# Minibinder mutations against methylglyoxal synthase

Target, methylglyoxal synthase: MDYLPMTIRKQKNIALIAHDQKKRELIQWCGEHKDILSKHFLCGTGTTARMITDATNLPVKGYNSGPLGGDQQIGAKIVEGKIDFVIFFSDPLTAQPHDPDVKALLRIAQVYDIPIANNKASADFMITSPLMDEEYEHDVVNFRQNIAERANTL

Starting binder: SKEERIEELKKLMEEYLKENGVDPEEGMKYFRKARESGSSSAANSFFKLIERVMDDDDDDDDDEEEFQWTVNLFMRLLKELIKEYREYKRRQQ

Computed backbone of the complex, before any changes:
Amino acid sequence: MDYLPMTIRKQKNIALIAHDQKKRELIQWCGEHKDILSKHFLCGTGTTARMITDATNLPVKGYNSGPLGGDQQIGAKIVEGKIDFVIFFSDPLTAQPHDPDVKALLRIAQVYDIPIANNKASADFMITSPLMDEEYEHDVVNFRQNIAERANTL
Amino acid sequence: SKEERIEELKKLMEEYLKENGVDPEEGMKYFRKARESGSSSAANSFFKLIERVMDDDDDDDDDEEEFQWTVNLFMRLLKELIKEYREYKRRQQ
């Protein structure tokens, strides 16, 4: 399996996501780290994006369109290389249809080697890292070449 | 159009700066300095918002409601920046 060197840019594209019961905690967290977050490009699900912007004046791009839902749109943006890391305050007590979507997003982040924090403590460690002000080179699976190699072996 | 929206933001900024007794050229000079230093979240956010309006590769369609939201945020950030500018000028005396 071949890998491509890929670079997370110095200015990050950060997805900000929360389950309903965790939205206030995420908003508070964004306020606590407003100075750091303002240096980066921010996105989130539409309701969450609007709530963060209203509370902090941080410009957060909202994804809420269509039949796919906001978290599936964020997964697609990771595949496209448009999201560099994820802050997702999930509710661990939820045993509902949302569990597959949470697991799917975590799986996509793992495949594309995207940092992801699912609680405040992890988010604090990530947002305060010196890497927030640096490019970060990492190896990502080369899906285009792997498809071509499979076609050649048929 | 993107060009019309950028021009509208420029007009709004210039009018608001003048109404608040700020020379637009001097104000913009300070805003760029504040972004460059990285010490102003308002300046960082202000220029990030402008960059999004200018982005040719934006995947989302612009509509009038989203642009009005952008204008409202733009003006809130500008108000914060004017306060910072006045403090900066006071410290230079």

All structures and binding effects here were computed rather than measured, so experiments might show something different.

## Trial 1: Gly38→Asn + Ser41→Met + Asp58→Gln

In the starting binder, which served as the first reference, Ser41 on helix 3 rested against target Lys34. The loop residues Gly38 and Asp58 grazed target Lys39 and Lys61, respectively.

The combination was predicted to be damaging and was dropped. Asn38 settled against target Lys39, Met41 reached target Ser38 as well as Lys34, and Gln58 hydrogen-bonded to target Lys61. Binder Asp57 also gained a salt bridge to target Lys82. These added contacts did not explain the setback.

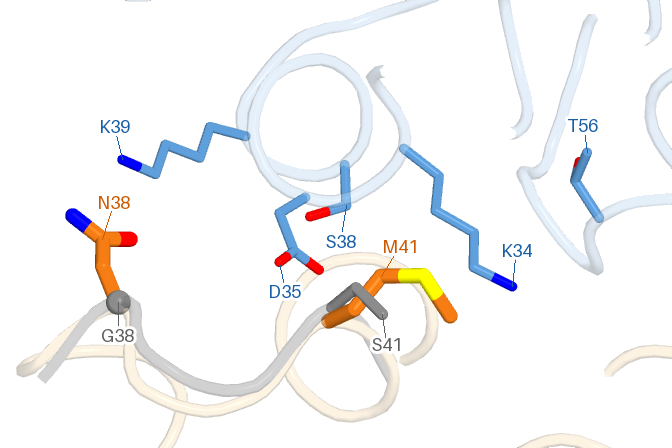
Ser41→Met and Gly38→Asn near target Lys34, Ser38 and Lys39, with old side chains in gray, new ones in orange and target residues in blue. The close-ups each come from a single predicted structure, whose polar contacts are dashed; the discussion ignores those that don't recur across predictions.

## Trial 2: Ser41→Ala + Lys48→Asn + Asp57→Glu

Lys48, on helix 3, hydrogen-bonded to target Gln11 and the Lys39 backbone while lying against target His40 and Phe41. Ser41 touched target Lys34, and Asp57 in the acidic loop had no stable partner.

These mutations were predicted to be advantageous, and the variant became the reference. Asn48 kept the contacts with target Gln11 and Phe41 and now bonded to the target backbone at Ser38 and His40. Ala41 still met target Lys34, Glu57 brushed target Lys82, and binder Asn44 gained contact with target Lys39. A short amide that both donates and accepts hydrogen bonds probably suited this exposed backbone, although its contribution was not isolated.

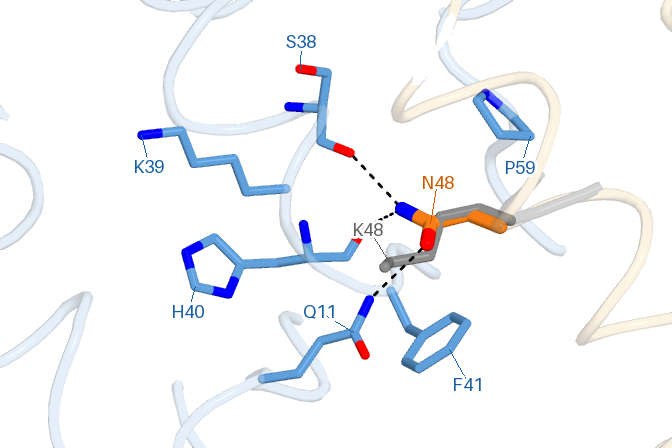
Lys48→Asn with target Gln11, Ser38, Lys39, His40 and Phe41.

## Trial 3: Asp56→Ser + Trp69→Phe + Leu77→Ile + Glu80→Lys

Loop residue Asp56 formed a salt bridge with target Lys61. On helix 4, Trp69 lay against target Arg50 and Thr53, while Leu77 skimmed target Asn57 and Glu80 hydrogen-bonded to it.

The predicted effect was damaging, so the reference stood. Phe69 and Ile77 kept their predecessors' contacts, but Ser56 lost the salt bridge, and Lys80 gave up the hydrogen bond and placed a positive charge near target Lys34. Poorer charge matching with this lysine-rich surface was a likely cause.

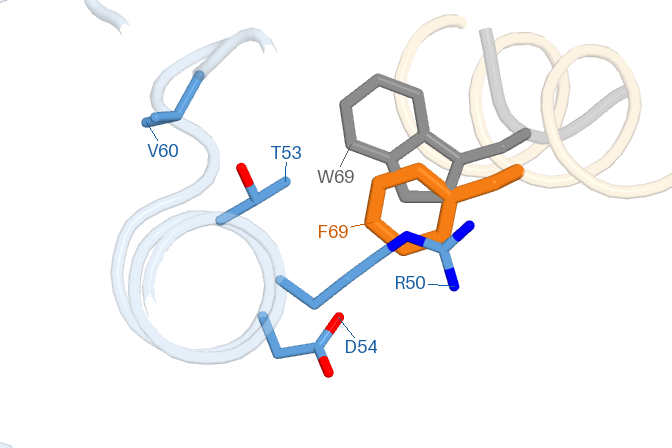
Trp69→Phe beside target Arg50, Thr53, Asp54 and Val60.

## Trial 4: Glu57→Ser + Glu66→His + Leu73→Lys

Leu73 on helix 4 nestled among target Thr53, Asn57 and Pro59. Glu66, on the same helix, had no lasting contact, and Glu57 lightly touched target Lys82.

This set was predicted to be severely damaging and was discarded. Lys73 retained only target Thr53, Ser57 had no partner, and His66 met target Lys61. Binder Trp69 shifted from target Arg50 toward Pro59 and Val60. Putting a charge where leucine had provided nonpolar packing may have unsettled helix 4.

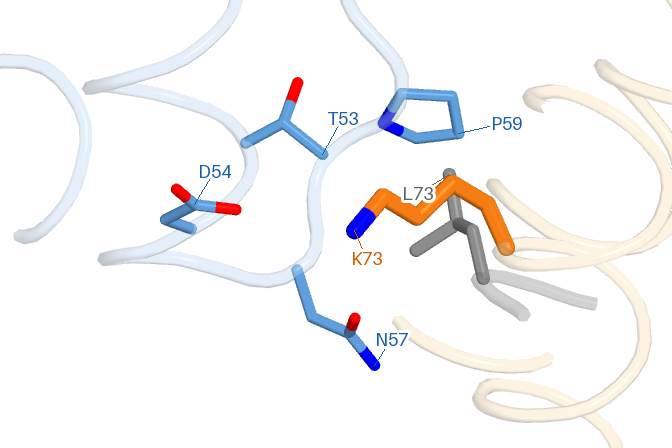
Leu73→Lys with target Thr53, Asp54, Asn57 and Pro59.

## Trial 5: Leu49→Val + Leu77→Asp

Leu49 on helix 3 pressed against target Pro59, and Leu77 made glancing contact with target Asn57.

Together the mutations were predicted to be highly damaging, and neither was kept. The variant could not be placed reliably on the target, leaving its contacts unknown. Valine is shorter and less helix-friendly than leucine, and aspartate adds charge while also disfavoring helices, so either could have contributed.

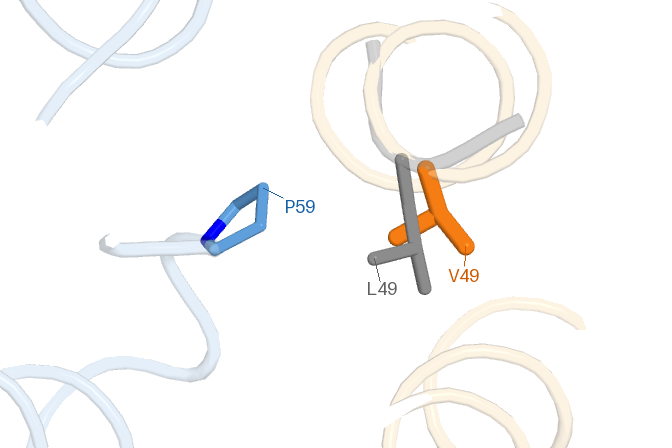
Leu49→Val near target Pro59, with the variant laid onto the reference pose.

## Trial 6: Asn44→Ser + Asp56→Asn + Glu57→Gln

Asn44 on helix 3 hydrogen-bonded to target Ser38 and leaned against both it and Lys39. In the loop, Asp56 paired with target Lys61 and Glu57 grazed target Lys82.

The reference was retained because the changes were predicted to be damaging. Ser44 touched target Ser38 without the hydrogen bond, Asn56 lost the salt bridge, and Gln57 stayed marginal. Binder Arg52 switched its backbone partner from target Leu42 to Val60. Serine's shorter reach and the loop's reduced negative charge were both plausible causes.

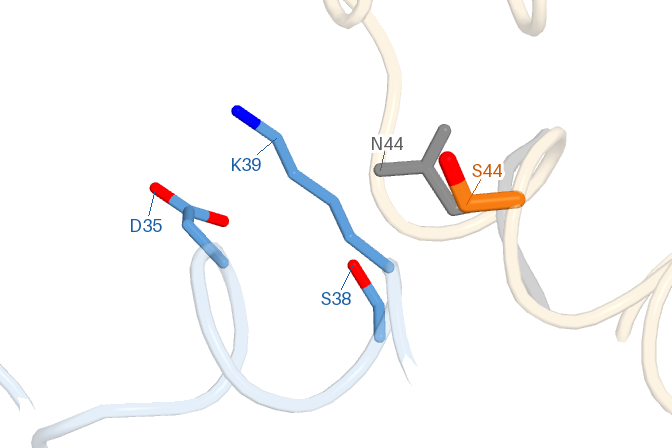
Asn44→Ser beside target Asp35, Ser38 and Lys39.

## Trial 7: Asn48→Ser + Asp58→Glu

Asn48 bonded to target Gln11 and the backbone of Ser38 and His40, and rested on target Phe41. Asp58 lay at the fringe of target Lys61, Lys77 and Lys82.

This pair, predicted to be damaging, was not carried forward. Ser48 only brushed target Phe41 and Pro59, and Glu58 found no stable partner. Binder Asn44, Glu51 and Arg52 also lost packing contacts, suggesting that the Asn48 hydrogen bonds had helped seat much of helix 3.

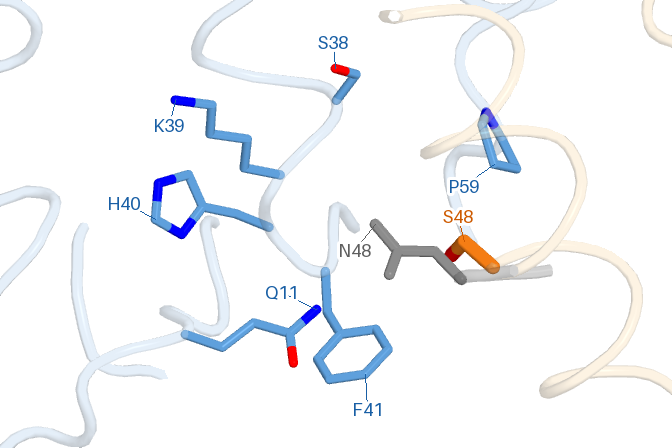
Asn48→Ser with target Gln11, Ser38, His40, Phe41 and Pro59.

## Trial 8: Trp69→Tyr + Leu77→Ile

Both positions lay on helix 4, where Trp69 covered target Arg50 and Thr53 and Leu77 just reached target Asn57.

The pair was predicted to be advantageous and entered the reference. Tyr69 preserved the ring's packing and added a hydrogen bond to target Asp54, while Ile77 skimmed target Asn57 and Pro59. Binder Glu65 gained a salt bridge to target Arg50, and binder Arg52 moved its backbone bond from target Leu42 to Val60. The tyrosine hydroxyl, absent from the phenylalanine of trial 3, offered a likely explanation, though Ile77 may have shared the credit.

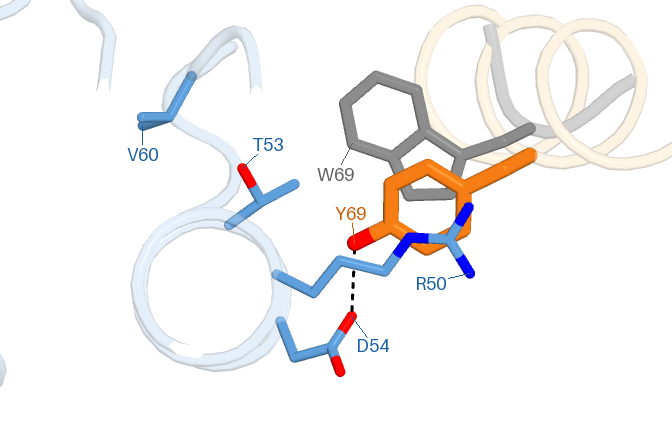
Trp69→Tyr beside target Arg50, Thr53, Asp54 and Val60.

## Trial 9: Asn44→Pro + Asn48→Lys + Leu73→Phe

Asn44 and Asn48 supplied helix 3's hydrogen bonds to target Gln11, Ser38 and His40. Leu73 sat against target Thr53, Asn57 and Pro59.

The prediction was strongly damaging, leaving the reference unchanged. No dependable bound arrangement emerged. Proline may have distorted the helix, lysine could not be expected to reproduce the amide's bonding pattern, and phenylalanine may have been too bulky, but these effects could not be separated.

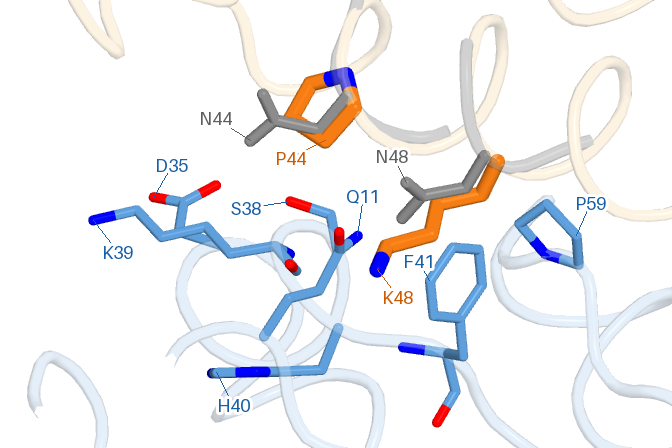
Asn48→Lys and Asn44→Pro overlaid on the reference pose, near target Gln11, Ser38, Lys39, His40 and Phe41.

## Trial 10: Asp58→Thr + Tyr69→Lys

In this reference, Asp58 formed a salt bridge with target Lys77. Tyr69 lay over target Arg50 and Thr53 and bonded to target Asp54.

Replacing both was predicted to be damaging, and the variant was set aside. Neither new residue held a contact, and binder Glu65 lost its bridge to target Arg50. Lysine might in principle have paired with target Asp54, but it lacked the ring's broad surface and may have been repelled by the nearby arginine.

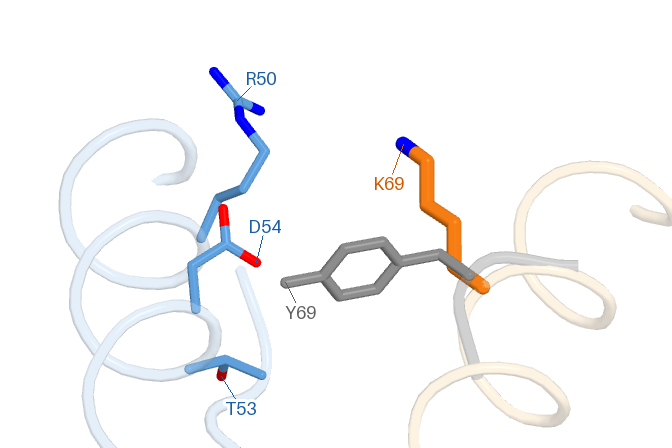
Tyr69→Lys with target Arg50, Thr53 and Asp54.

## Trial 11: Asn48→Gly + Asp58→Glu + Glu66→Val

Asn48 held its hydrogen bonds to target Gln11, Ser38 and His40. Asp58 paired with target Lys77, and Glu66 by now paired with target Arg50.

The mutations were predicted to be damaging, so none was adopted. Glu58 bridged both target Lys61 and Lys77, but Gly48 and Val66 made no lasting contact. Binder Glu51, Arg52 and Glu65 also lost interactions. The extra loop pairing apparently could not offset losing the amide at position 48 and the acidic contacts on helix 4.

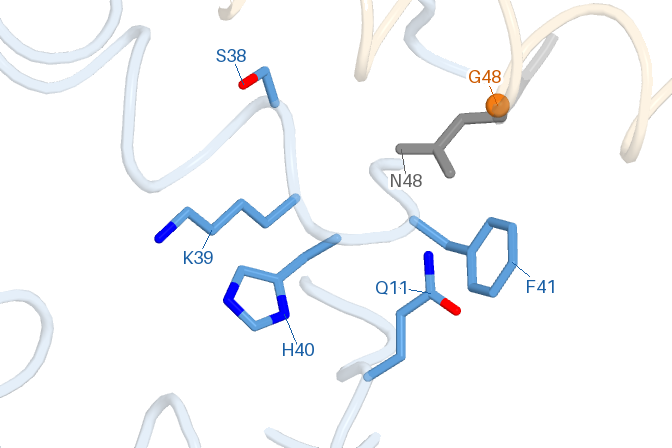
Asn48→Gly near target Gln11, Ser38, Lys39, His40 and Phe41.

## Trial 12: Asn44→Ser + Arg52→Lys + Glu66→Val

Arg52 on helix 3 bonded to the backbone of target Val60 and lay along target Lys61. Asn44 bonded to target Ser38, and Glu66 paired with target Arg50.

A damaging effect was predicted, and the reference remained. Ser44 and Lys52 still touched target Ser38 and Lys61, respectively, but without hydrogen bonds, and Val66 lost the salt bridge. Each mutation removed a polar interaction, so any of them might have been responsible.

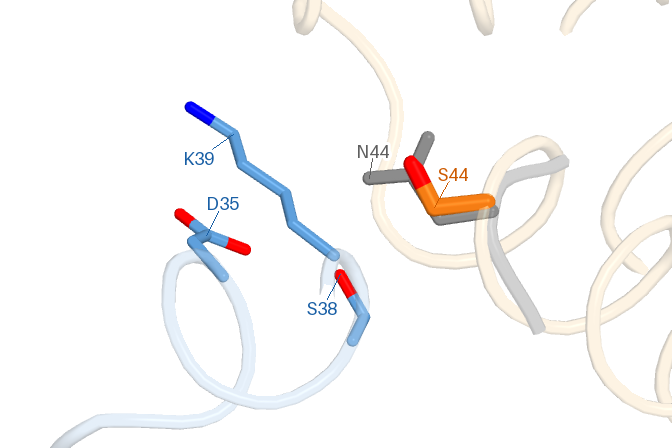
Asn44→Ser with target Asp35, Ser38 and Lys39.

## Trial 13: Ala41→Trp + Ser45→Tyr

These small helix 3 residues faced the target directly, Ala41 against its Lys34 and Ser45 against its Pro59.

The aromatic pair was predicted to be severely damaging and was abandoned. The modelled complex was too uncertain to yield contacts. One or both rings probably needed more room than this close approach allowed.

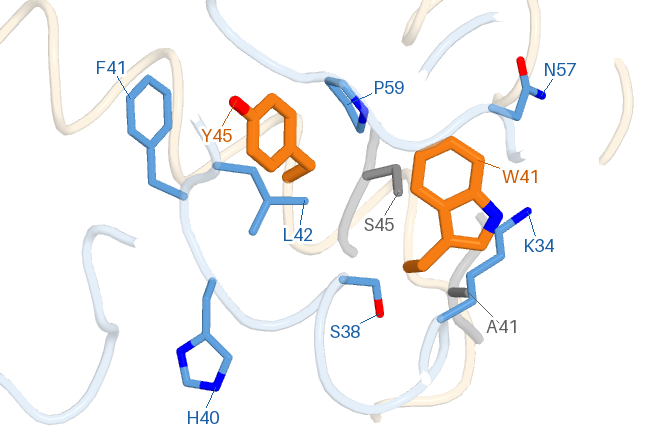
Ser45→Tyr and Ala41→Trp superimposed on the reference pose, near target Lys34, Ser38, Asn57 and Pro59.

## Trial 14: Ser37→Glu + Glu51→His + Arg52→Met + Met75→Lys

On helix 3, Glu51 touched target Phe41, while Arg52 engaged target Lys61 and the Val60 backbone. Ser37 on helix 2 and Met75 on helix 4 had no regular target partners.

This combination was predicted to be advantageous and became the reference. His51 stayed on target Phe41, and Met52 stayed on target Lys61 without the backbone bond. Glu37 and Lys75 remained out of contact. Binder Tyr69 gained a bond to the backbone of target Arg50, while binder Asp58 lost its bridge to target Lys77.

Methionine may have helped by packing beside the target lysine without the positive charge that arginine or lysine brought, and histidine may have suited the neighboring aromatic ring. No mutation could be credited individually.

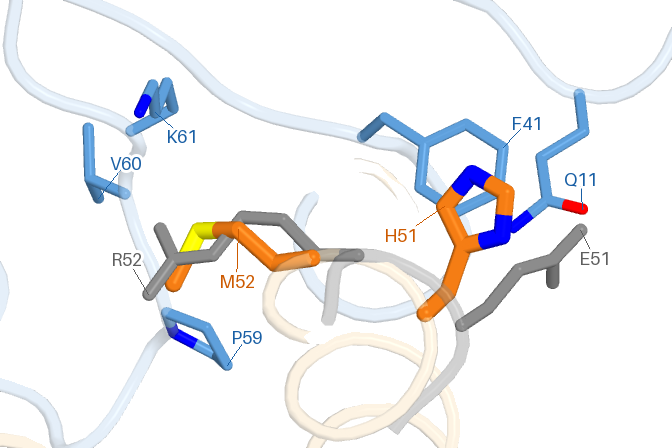
Arg52→Met and Glu51→His beside target Phe41, Val60 and Lys61.

## Trial 15: Ser45→Asp + Leu49→Val + Tyr69→Gln + Ile77→Leu

Ser45 and Leu49 both rested on target Pro59. Tyr69 engaged target Arg50, Thr53 and Asp54, and Ile77 grazed target Asn57.

Predicted to be highly damaging, the set was rejected. Asp45 and Val49 still touched target Pro59, but Gln69 kept only packing against target Arg50, and Leu77 had no partner. Binder Ala41 lost target Lys34, and binder Asn44 lost its bond to target Ser38 and its contact with Lys39. Charge beside the proline may have displaced helix 3, while removal of the tyrosine likely loosened helix 4.

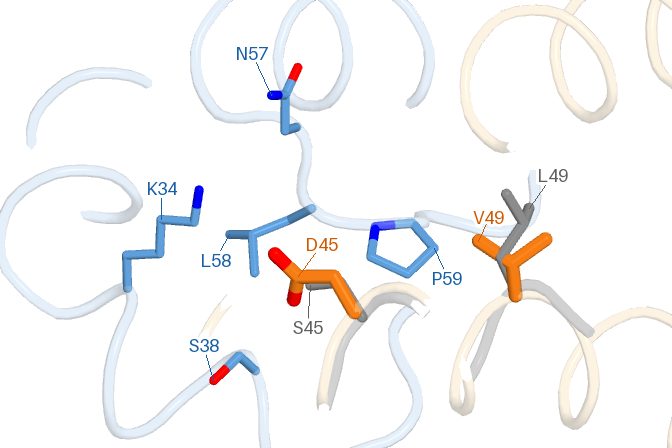
Ser45→Asp and Leu49→Val with target Lys34, Ser38 and Pro59.

## Trial 16: Asn44→Gln + Ser45→Trp + Glu57→Asp + Tyr69→Ser

Asn44 bonded to target Ser38, Ser45 touched target Pro59, and Glu57 now formed salt bridges with target Lys77 and Lys82. Tyr69 held target Arg50, Thr53 and Asp54.

These changes were predicted to be strongly damaging and were not kept. No trustworthy placement on the target was found. As in trial 13, a large ring at position 45 may have crowded the interface, though losing the tyrosine or changing the reach of the other side chains could also have mattered.

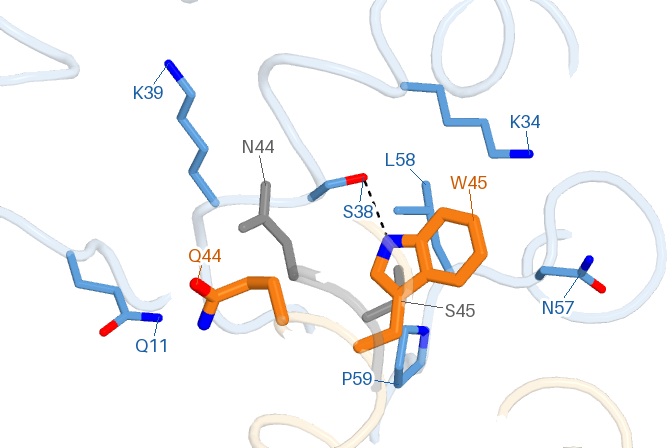
Ser45→Trp and Asn44→Gln laid onto the reference pose, near target Lys34, Ser38, Lys39 and Pro59.

## The resulting design

The best design combined the mutations of trials 2, 8 and 14: SKEERIEELKKLMEEYLKENGVDPEEGMKYFRKAREEGSSAAANSFFNLIHMVMDDEDDDDDDEEEFQYTVNLFKRILKELIKEYREYKRRQQ

Together they were predicted to be strongly advantageous over the start, and the interface was modelled with confidence.

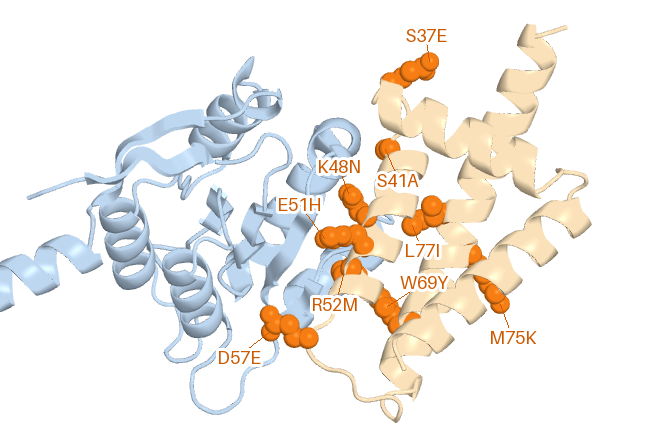
The whole final complex, with the target in pale blue, the binder in pale orange and side chains that differ from the start as orange spheres.

## What this target wants from a binder

The predictions favored an interface carried by binder helices 3 and 4. On helix 3, they favored asparagines at 44 and 48 to bond with target Gln11, Ser38 and His40, small residues at 41 and 45, and leucine at 49 against target Pro59. Histidine at 51 and uncharged methionine at 52 belonged to a favorable combination.

On helix 4, they favored tyrosine at 69, offering a ring to target Arg50 and Thr53 and a hydrogen bond to Asp54, and leucine at 73 for nonpolar packing. Binder Arg76 and Glu80 bonded to target Asn57. Acidic binder residues at 56, 57 and 65 complemented target Lys61, Lys77, Lys82 and Arg50.

The predictions disfavored variants with bulk at binder positions 41 or 45, charge at 45 or 73, valine at 49, lysine at 80, a neutral residue at 56, no ring at 69, or either asparagine replaced. Because every trial combined mutations, these preferences remained inferences, best supported where they recurred, as at positions 44, 45, 48 and 69.